The target is a Sel1 repeat family protein from Nocardia, or possibly one domain of it.

Target sequence: MAGTGEANRPLAERYPGTEPVGWRGVTVHPMYSQRLGAEPTVVRLSLRAAAPPSGLLGLGIGLSVIDGYVMLRGSRLPGVDVWSDALAEGIDLRLSGTGPAAAYTLTPVWMTAAGAVESWTGNYGLVIERGTGATMVLRCSTGVGEPDFGELVVAVTATVDAAGDQDRFRSALYHLGVEAHTRGDLDQARRLWRQAADLGHAGAAYDLGVVGYRTHEFDEVQRWWRMAAEQGDSRAMAGLAEVLERRGDSEAARRWRAQAQDG

Starting nanobody, numbered sequentially along the chain: EVQLQASGGGLVQPGGSLRLSCAASGITLSEYMMSWYRQAPGKQREVVATITARGSPLYQDSVEGRFTISRDMAKNTVYLQMNSLKPEDTAVYFCNARDSFLAEVQYWGQGTQVTVSS

A model of the two together, with the target as the first chain:
């Protein structure tokens, strides 16, 4: 067996910073990186194939946002993990940059039999390929065992959300949530409305606040109604003012109440 | 204020059955990966069974076919039906809830003892 110290090291130890390395004639990256522009970007992740090493209890993609955030459940987060069951159905994530160096990264993550979530170790890496149209295909190796870029294959499509180009999609999610609510399936209604709201749908955010208010989930209500109010929903402005008053922030409540009347 | 309350442990003979329950409050099961872990004396805690936020079960090899994880969305409760119990299943069993998007956000219930002895 022809092994030098370099050839025997795990891929994670071979990347020069964030740059790729060569492995058996292919270029292997430690992460997939893309810049974020001035407008929000909707990134769709979907599963093409999964063949994990034995013994893993989870397999997925870790998303991180540099100088920016991803929207999840009304919160601005620096990153999320998307596991194979969500990837299998496909998921849309709305990202926003806050500065000129804003970017997002994707890397494989996995869960060991001990329940630990791991990344950036062992023979992990990605082979990046162009798919059909604007789709990119990430062939990922976990850090478990020998490199195998068939262990997780994910399609990535990014679309700039300029001036409501995504309006039809988020409206469809909202209306499916309304239909679920009408038939009494509140859990499904909340899931669909959360997706729509995270993609920028003000009406869905308002309705989530109404439901949360009825169940006394006031932390969530404040986040959802602030999101809707910042998008100009005057009902949410009035509701947000009420919640802020109850929580002792009378100055902010007055400001939102005045804005609800002017709008 | 997330609380996971595990119950249903006990002493049982080899070949017997037990059903563990994990009643959750402060979370919605459709947004969490729910797992049963176990820890035998002197051993590392290990995942026994998991049910994903979408309802898909996964099992450790040594319990597949004998244990069944399930959930009741109306009661916000996760169950572990343990059949054909063996002495090596003896452990403290723990319920865990892990956020389906924020892997570092997790909650643990107190343990419930399962003892399988002849």
């Amino acid at each position: 067996m022809a092994g030098t110290g370099e050839a025997n090291r795990p891929l994670a130890e071979r990347y020069p910073g964030t740059e790729p390395v060569g492995w058996r004639g292919v270029t292997v990256h430690p992460m997939y990186s893309q810049r974020l522009g001035a407008e929000p970007t909707v990134v769709r992740l979907s599963l093409r194939a999964a063949a994990p090493p034995s013994g893993l209890l989870g397999l997925g993609i870790g998303l991180s946002v540099i100088d920016g955030y991803v929207m999840l459940r009304g919160s601005r987060l620096p990153g999320v993990d998307v596991w194979s069951d969500a990837l299998a159905e496909g998921i849309d994530l709305r990202l926003s940059g806050t500065g000129p160096a804003a970017a997002y990264t994707l890397t494989p993550v996995w869960m060991t039999a001990a329940g630990a979530v791991e990344s950036w170790t062992g023979n992990y890496g990605l082979v990046i390929e162009r798919g059909t149209g604007a789709t990119m295909v990430l062939r990922c190796s976990t850090g478990v065992g020998e490199p195998d870029f068939g262990e997780l294959v994910v399609a990535v499509t990014a679309t700039v959300d300029a001036a409501g180009d995504q309006d039809r999609f988020r409206s469809a999610l909202y209306h499916l949530g309304v239909e679920a609510h009408t038939r009494g399936d509140l859990d499904q209604a909340r899931r669909l409305w959360r997706q729509a709201a995270d993609l920028g749908h003000a009406g869905a955010a308002y309705d989530l606040g109404v439901v949360g208010y009825r169940t006394h989930e006031f932390d969530e209500v404040q986040r959802w109604w602030r999101m809707a109010a910042e998008q100009g929903d005057s009902r949410a402005m009035a509701g947000l003012a009420e919640v802020l008053e109850r929580r002792g922030d009378s100055e902010a409540a007055r400001r939102w109440r005045a804005q609800a009347q002017d709008g | 204020e997330v609380q996971l309350q595990a119950s249903g442990g006990g002493l049982v003979q080899p070949g017997g059955s037990l059903r563990l329950s994990c009643a959750a409050s402060g979370i919605t099961l459709s947004e969490y990966m729910m797992s049963w872990y176990r820890q035998a004396p002197g051993k590392q805690r290990e995942v026994v069974a998991t049910i994903t936020a979408r309802g898909s079960p996964l099992y450790q090899d040594s319990v597949e076919g004998r244990f069944t994880i399930s959930r009741d969305m109306a009661k916000n409760t996760v169950y572990l039906q343990m059949n054909s119990l063996k002495p090596e299943d003896t452990a403290v069993y723990f319920c865990n809830a892990r956020d389906s998007f924020l892997a570092e956000v997790q909650y643990w219930g107190q343990g419930t003892q399962v003892t399988v002895s002849s």

All structures and binding outcomes here are computed predictions, and none has been measured in an experiment.

The first round makes the edit Leu102→Met in the binder's CDR3. Binding is expected to decrease relative to the parent sequence, the best design so far. Methionine lies against the target's Leu72 and Leu77 just as leucine does, and some packing is gained elsewhere, so the contacts do not explain the loss. Leu102 stays.

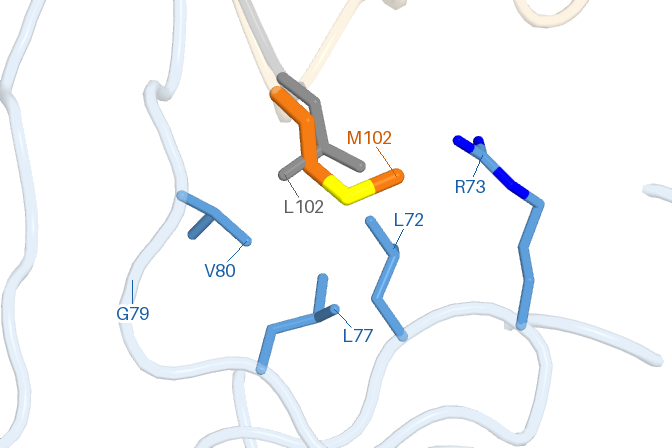
Leu102→Met beside the target's Leu72 and Leu77, with the old side chain in gray, the new one in orange and target residues in blue. The close-ups each come from a single predicted structure, whose polar contacts are dashed; the discussion ignores those that don't recur across predictions.

Introduced into CDR3, Arg98→Lys is predicted to be neutral for binding. Arginine rests on the target's Met111 and hydrogen-bonds to the backbone of Gly115, whereas lysine only grazes Gly115. The binder's Ala103 also loses touch with the target's Val117. These contacts appear dispensable, but with nothing gained, Arg98 is retained.

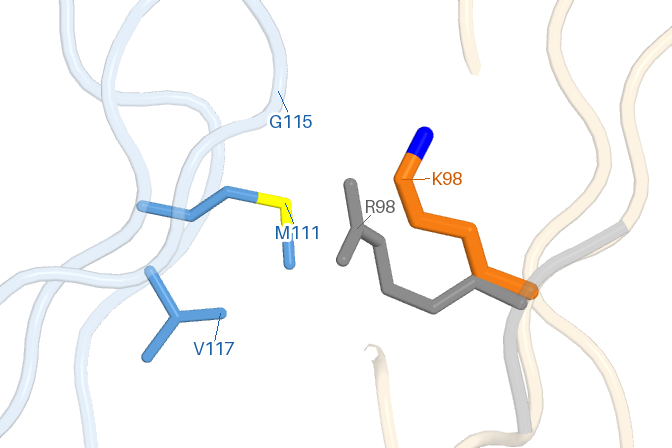
Arg98→Lys with the target's Met111, Gly115 and Val117.

Against the parent sequence, Glu31→Asp in CDR1 likely wins on binding. Aspartate keeps glutamate's salt bridges to the target's Arg73 and Arg194, and also packs against Arg73. Shorter by a methylene group, it may hold the same charge in a snugger, less mobile arrangement. The edit is carried forward.

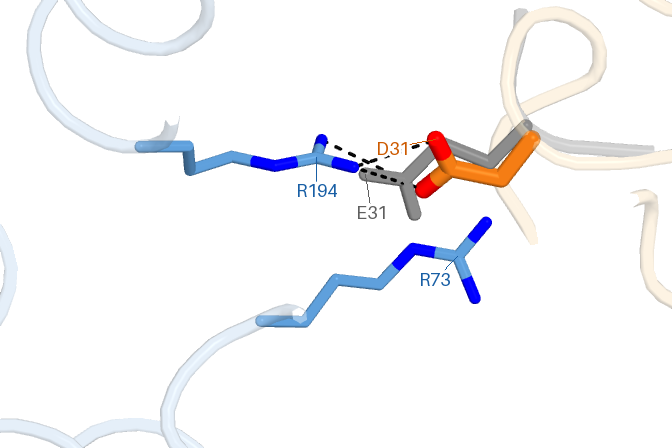
Glu31→Asp with the target's Arg73 and Arg194.

In the next round, the Ser100→Asn variant is predicted to bind far less well than the parent sequence. This CDR3 position keeps its backbone hydrogen bond to the target's Trp83 but loses serine's hydrogen bond to Arg73, and the binder's Asp31 no longer packs on that arginine. The larger amide may be hard to accommodate here, and the edit is dropped.

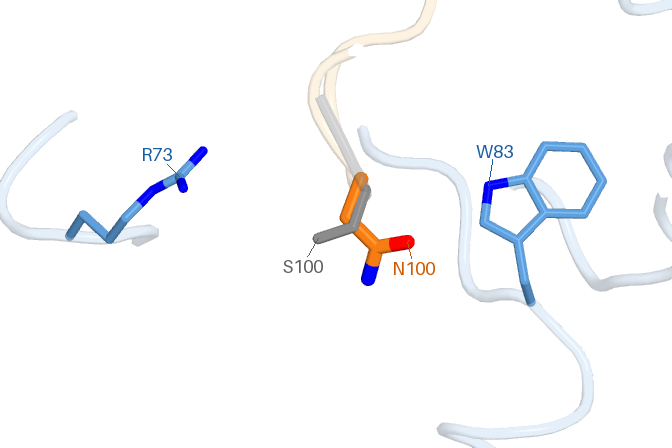
Ser100→Asn with the target's Arg73 and Trp83.

With Asp31→Gln, binding is expected to fall sharply. Glutamine still leans on the target's Arg73, but a neutral amide cannot form aspartate's salt bridges to Arg73 and Arg194. Since glutamine is nearly the size of the original glutamate, the missing charge is the likely cause. Asp31 remains.

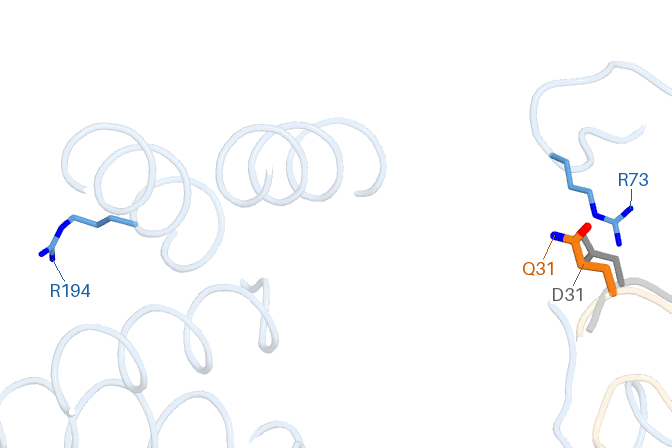
Asp31→Gln with the target's Arg73 and Arg194.

Leu102→Phe is a large predicted setback for binding. In the parent sequence, leucine sits against the target's Leu77; with phenylalanine, the binder cannot be placed on the target with confidence. A rigid ring may be too bulky for the site, although no reliable contacts are available to check that idea. The edit is discarded.

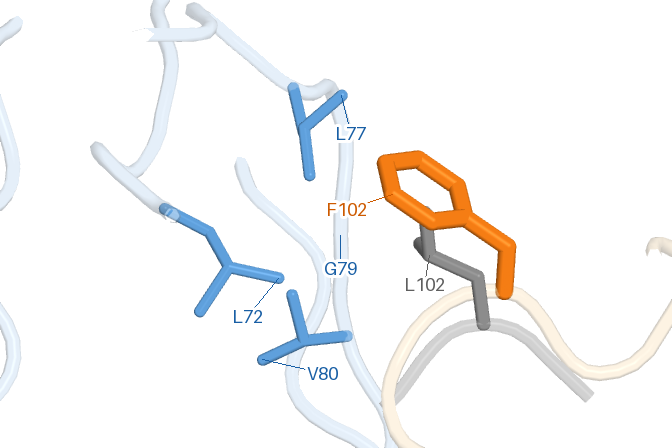
Leu102→Phe, overlaid on the parent's pose, with the target's Leu72, Leu77, Gly79 and Val80.

Ala103→Ser, in CDR3, likely beats the parent sequence on binding. Serine preserves alanine's packing on the target's Val117, and its hydroxyl allows a new hydrogen bond to Asp81. Adding a polar partner with so little bulk plausibly outweighs the loss of the backbone hydrogen bond between the binder's Ser100 and the target's Trp83. Ser103 joins the parent sequence.

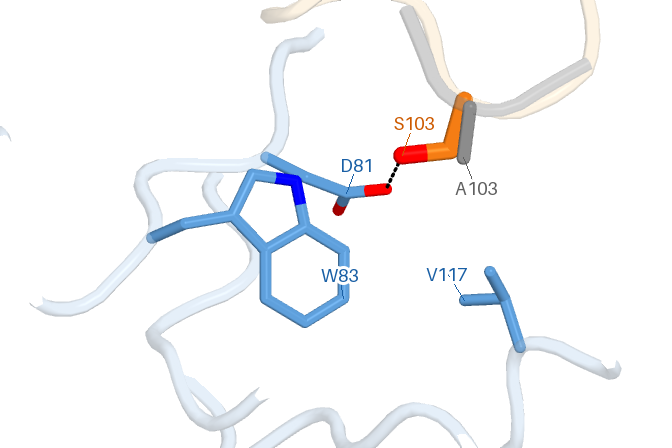
Ala103→Ser with the target's Asp81, Trp83 and Val117.

The following round combines Asp31→Asn, Arg98→Ile and Phe101→Tyr, and the variant's modelled binding falls far short of the parent's. Asn31 touches the target's Arg73 but forms no salt bridge to it or to Arg194. Ile98 keeps the packing on the target's Met111 without the hydrogen bond to Gly115. Tyr101, like phenylalanine, lies against the target's Leu72, Val80 and Ile91 and pairs with the backbone of Asp81. The lost charge at position 31 is a suspect, given the glutamine result, but the effects cannot be separated. None of these edits is kept.

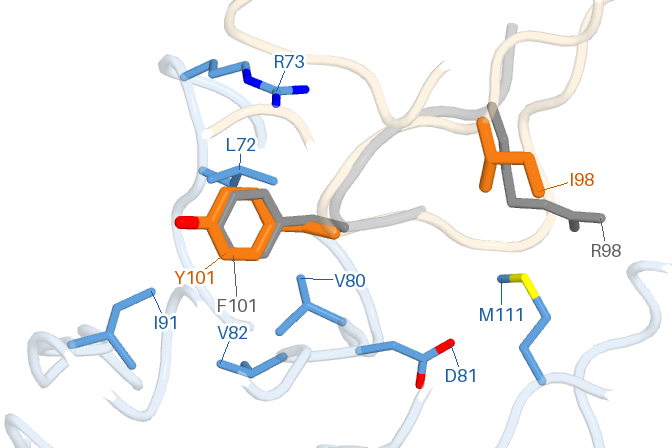
Phe101→Tyr and Arg98→Ile with the target's Leu72, Val80, Asp81, Ile91 and Met111.

Once Ser103→His is introduced, binding is expected to drop steeply. Histidine, like serine, hydrogen-bonds to the target's Asp81 and packs on Val117, so the contacts leave the drop unexplained. Alanine and serine both fare better, which suggests that the position suits a small side chain. Ser103 is retained.

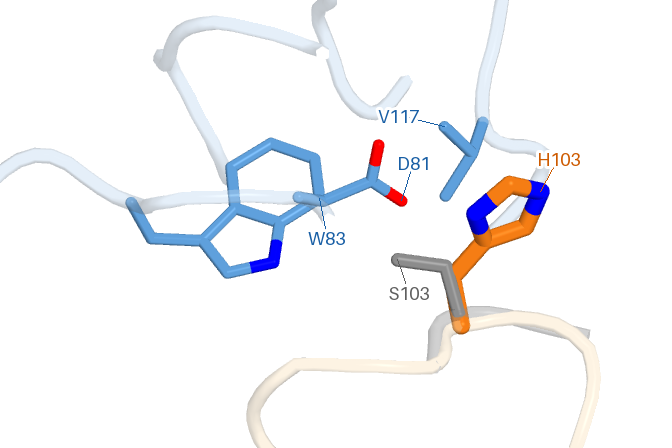
Ser103→His with the target's Asp81, Trp83 and Val117.

Phe101→Met in CDR3 leaves predicted binding about where it is. Methionine covers the same hydrophobic patch, formed by the target's Leu72, Val80 and Ile91, and the backbone hydrogen bond with Asp81 persists. The patch seems to need nonpolar bulk more than an aromatic ring as such. The parent sequence keeps Phe101.

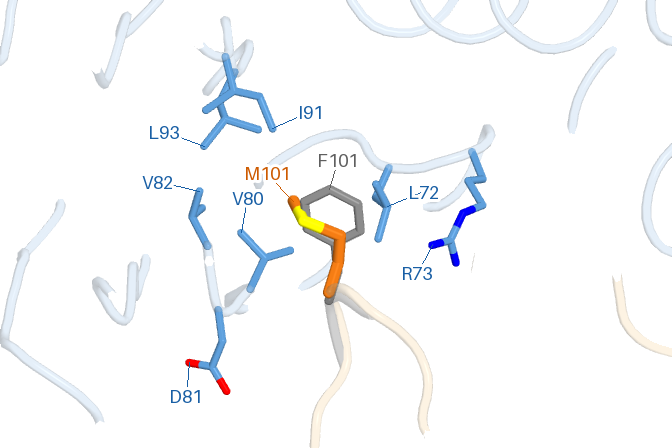
Phe101→Met with the target's Leu72, Val80, Asp81 and Ile91.

Together, Thr52→His and Ser56→Thr in CDR2 and Ser100→Ala in CDR3 likely win on binding against the parent sequence. His52 gives up threonine's hydrogen bond to the target's Asp85 while still packing there, and it reaches Trp83 and hydrogen-bonds to the backbone of Leu57. Thr56 brushes the target's Asp85, where serine has no lasting contact. Ala100 loses the hydrogen bond to the target's Arg73 but restores the backbone bond to Trp83.

Other binder residues adjust as well: Asp31 trades the target's Arg73 for a salt bridge with Arg223, Met33 gains packing on Trp83, and Arg98 gains it on Val117. Fuller coverage of the tryptophan may help, though no single edit can be credited. Alanine's acceptability at position 100 does suggest that asparagine's trouble is its size more than the lost hydrogen bond. All three edits are carried forward.

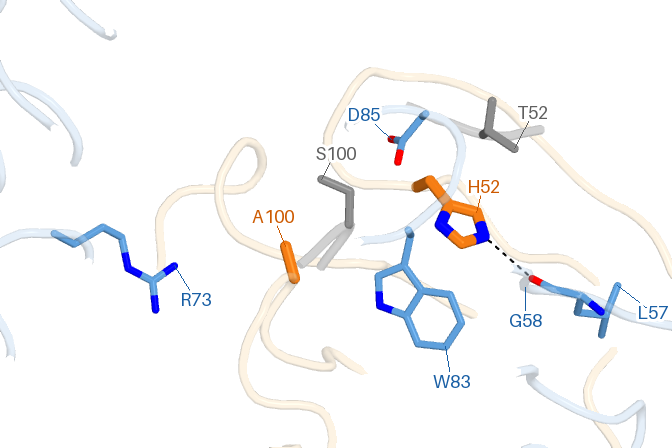
Thr52→His and Ser100→Ala with the target's Leu57, Arg73, Trp83 and Asp85.

A variant with Ser30→Ala in CDR1 and His52→Arg and Arg54→Glu in CDR2 is predicted to underperform the parent sequence by a wide margin. Ala30 loses serine's faint contact with the target's Arg194 and Glu220. Arg52 keeps the packing on the target's Asp85 but lets go of Leu57 and Trp83. Glu54 forfeits arginine's salt bridge to the target's Glu89, its packing on Ala86 and its backbone hydrogen bond to Asp85, and brings a negative charge close to that aspartate. Repulsion is a plausible contributor, but this round does not isolate it. The edits are set aside.

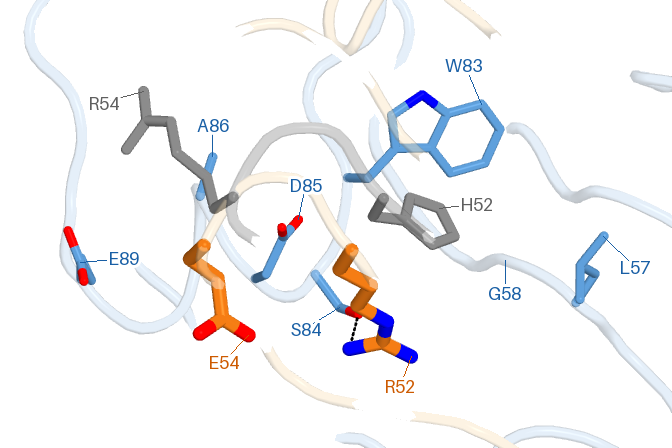
His52→Arg and Arg54→Glu with the target's Leu57, Trp83, Asp85, Ala86 and Glu89.

With Thr50→His in CDR2, binding is expected to weaken. Histidine packs against the target's Leu57 and Met111, which threonine scarcely reaches. However, the binder's Val47 loses its backbone hydrogen bond with the target's Ala113, His52 leaves Trp83, and Asp31 leaves Arg223. The larger ring may gain its own contacts by displacing others. Thr50 stays.

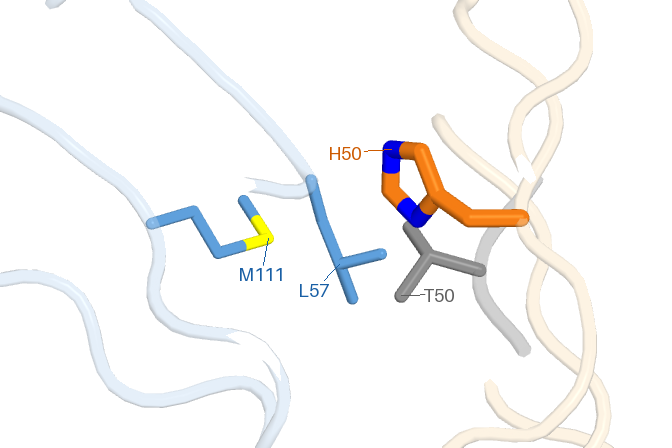
Thr50→His with the target's Leu57 and Met111.

Introduced into CDR3, Asp99→Ser is a predicted setback for binding. Aspartate forms a salt bridge with the target's Arg73, while serine makes no stable contact. The binder's Asp31 switches from the target's Arg223 back to Arg73, and Phe101 loses its packing on Val82. The arginine cluster seems better served by acids at both 31 and 99, and Asp99 is kept.

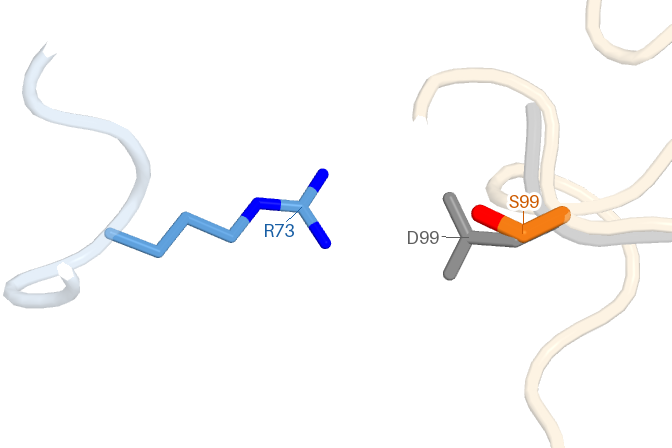
Asp99→Ser with the target's Arg73.

Against the parent sequence, Leu102→Asn likely ties on binding. Asparagine touches the target's Leu77 as leucine does, although the binder's Asp31 loses its salt bridge to Arg223 and Arg54 loses its packing on Ala86. Leucine and asparagine are similarly compact and branched, unlike the longer methionine and bulkier phenylalanine, so shape may matter more here than hydrophobicity. Leu102 remains.

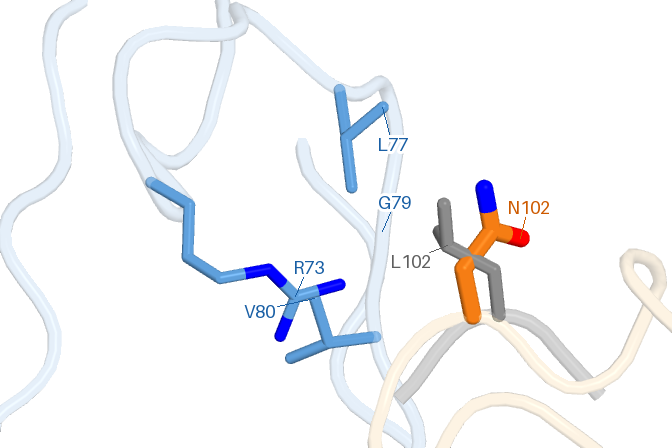
Leu102→Asn with the target's Arg73, Leu77, Gly79 and Val80.

The best design overall carries Glu31→Asp, Thr52→His, Ser56→Thr, Ser100→Ala and Ala103→Ser. It is predicted to bind far better than the starting nanobody, with a confidently modelled interface.

Final sequence: EVQLQASGGGLVQPGGSLRLSCAASGITLSDYMMSWYRQAPGKQREVVATIHARGTPLYQDSVEGRFTISRDMAKNTVYLQMNSLKPEDTAVYFCNARDAFLSEVQYWGQGTQVTVSS

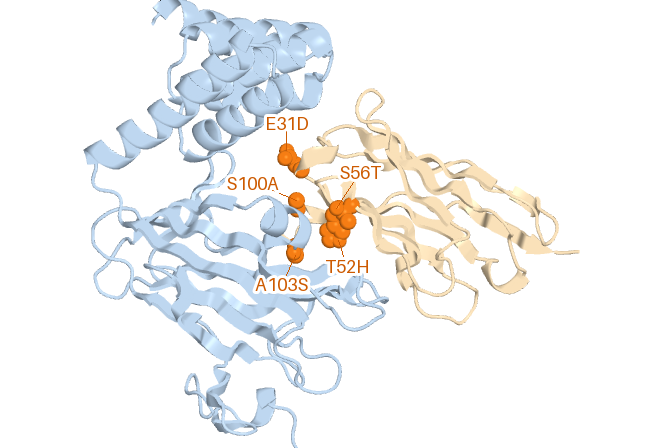
The final complex, with the target in pale blue, the binder in pale orange and side chains that differ from the start as orange spheres.

For this target, the predictions favor acids at binder positions 31 and 99, facing the target's Arg73, Arg194 and Arg223, with aspartate preferred to glutamate at 31. In CDR3, they favor phenylalanine or methionine at 101 on the target's hydrophobic patch, a small residue at 100, leucine or asparagine at 102, and serine at 103 to meet the target's Asp81. Position 98 accepts arginine or lysine. In CDR2, the favored design has His52 beside the target's Trp83 and Arg54 facing Asp85 and Glu89, though neither position is tested alone. The predictions argue against removing the charge at 31 or 99, against larger side chains at 50, 100, 102 and 103, and, more tentatively, against an acid at 54.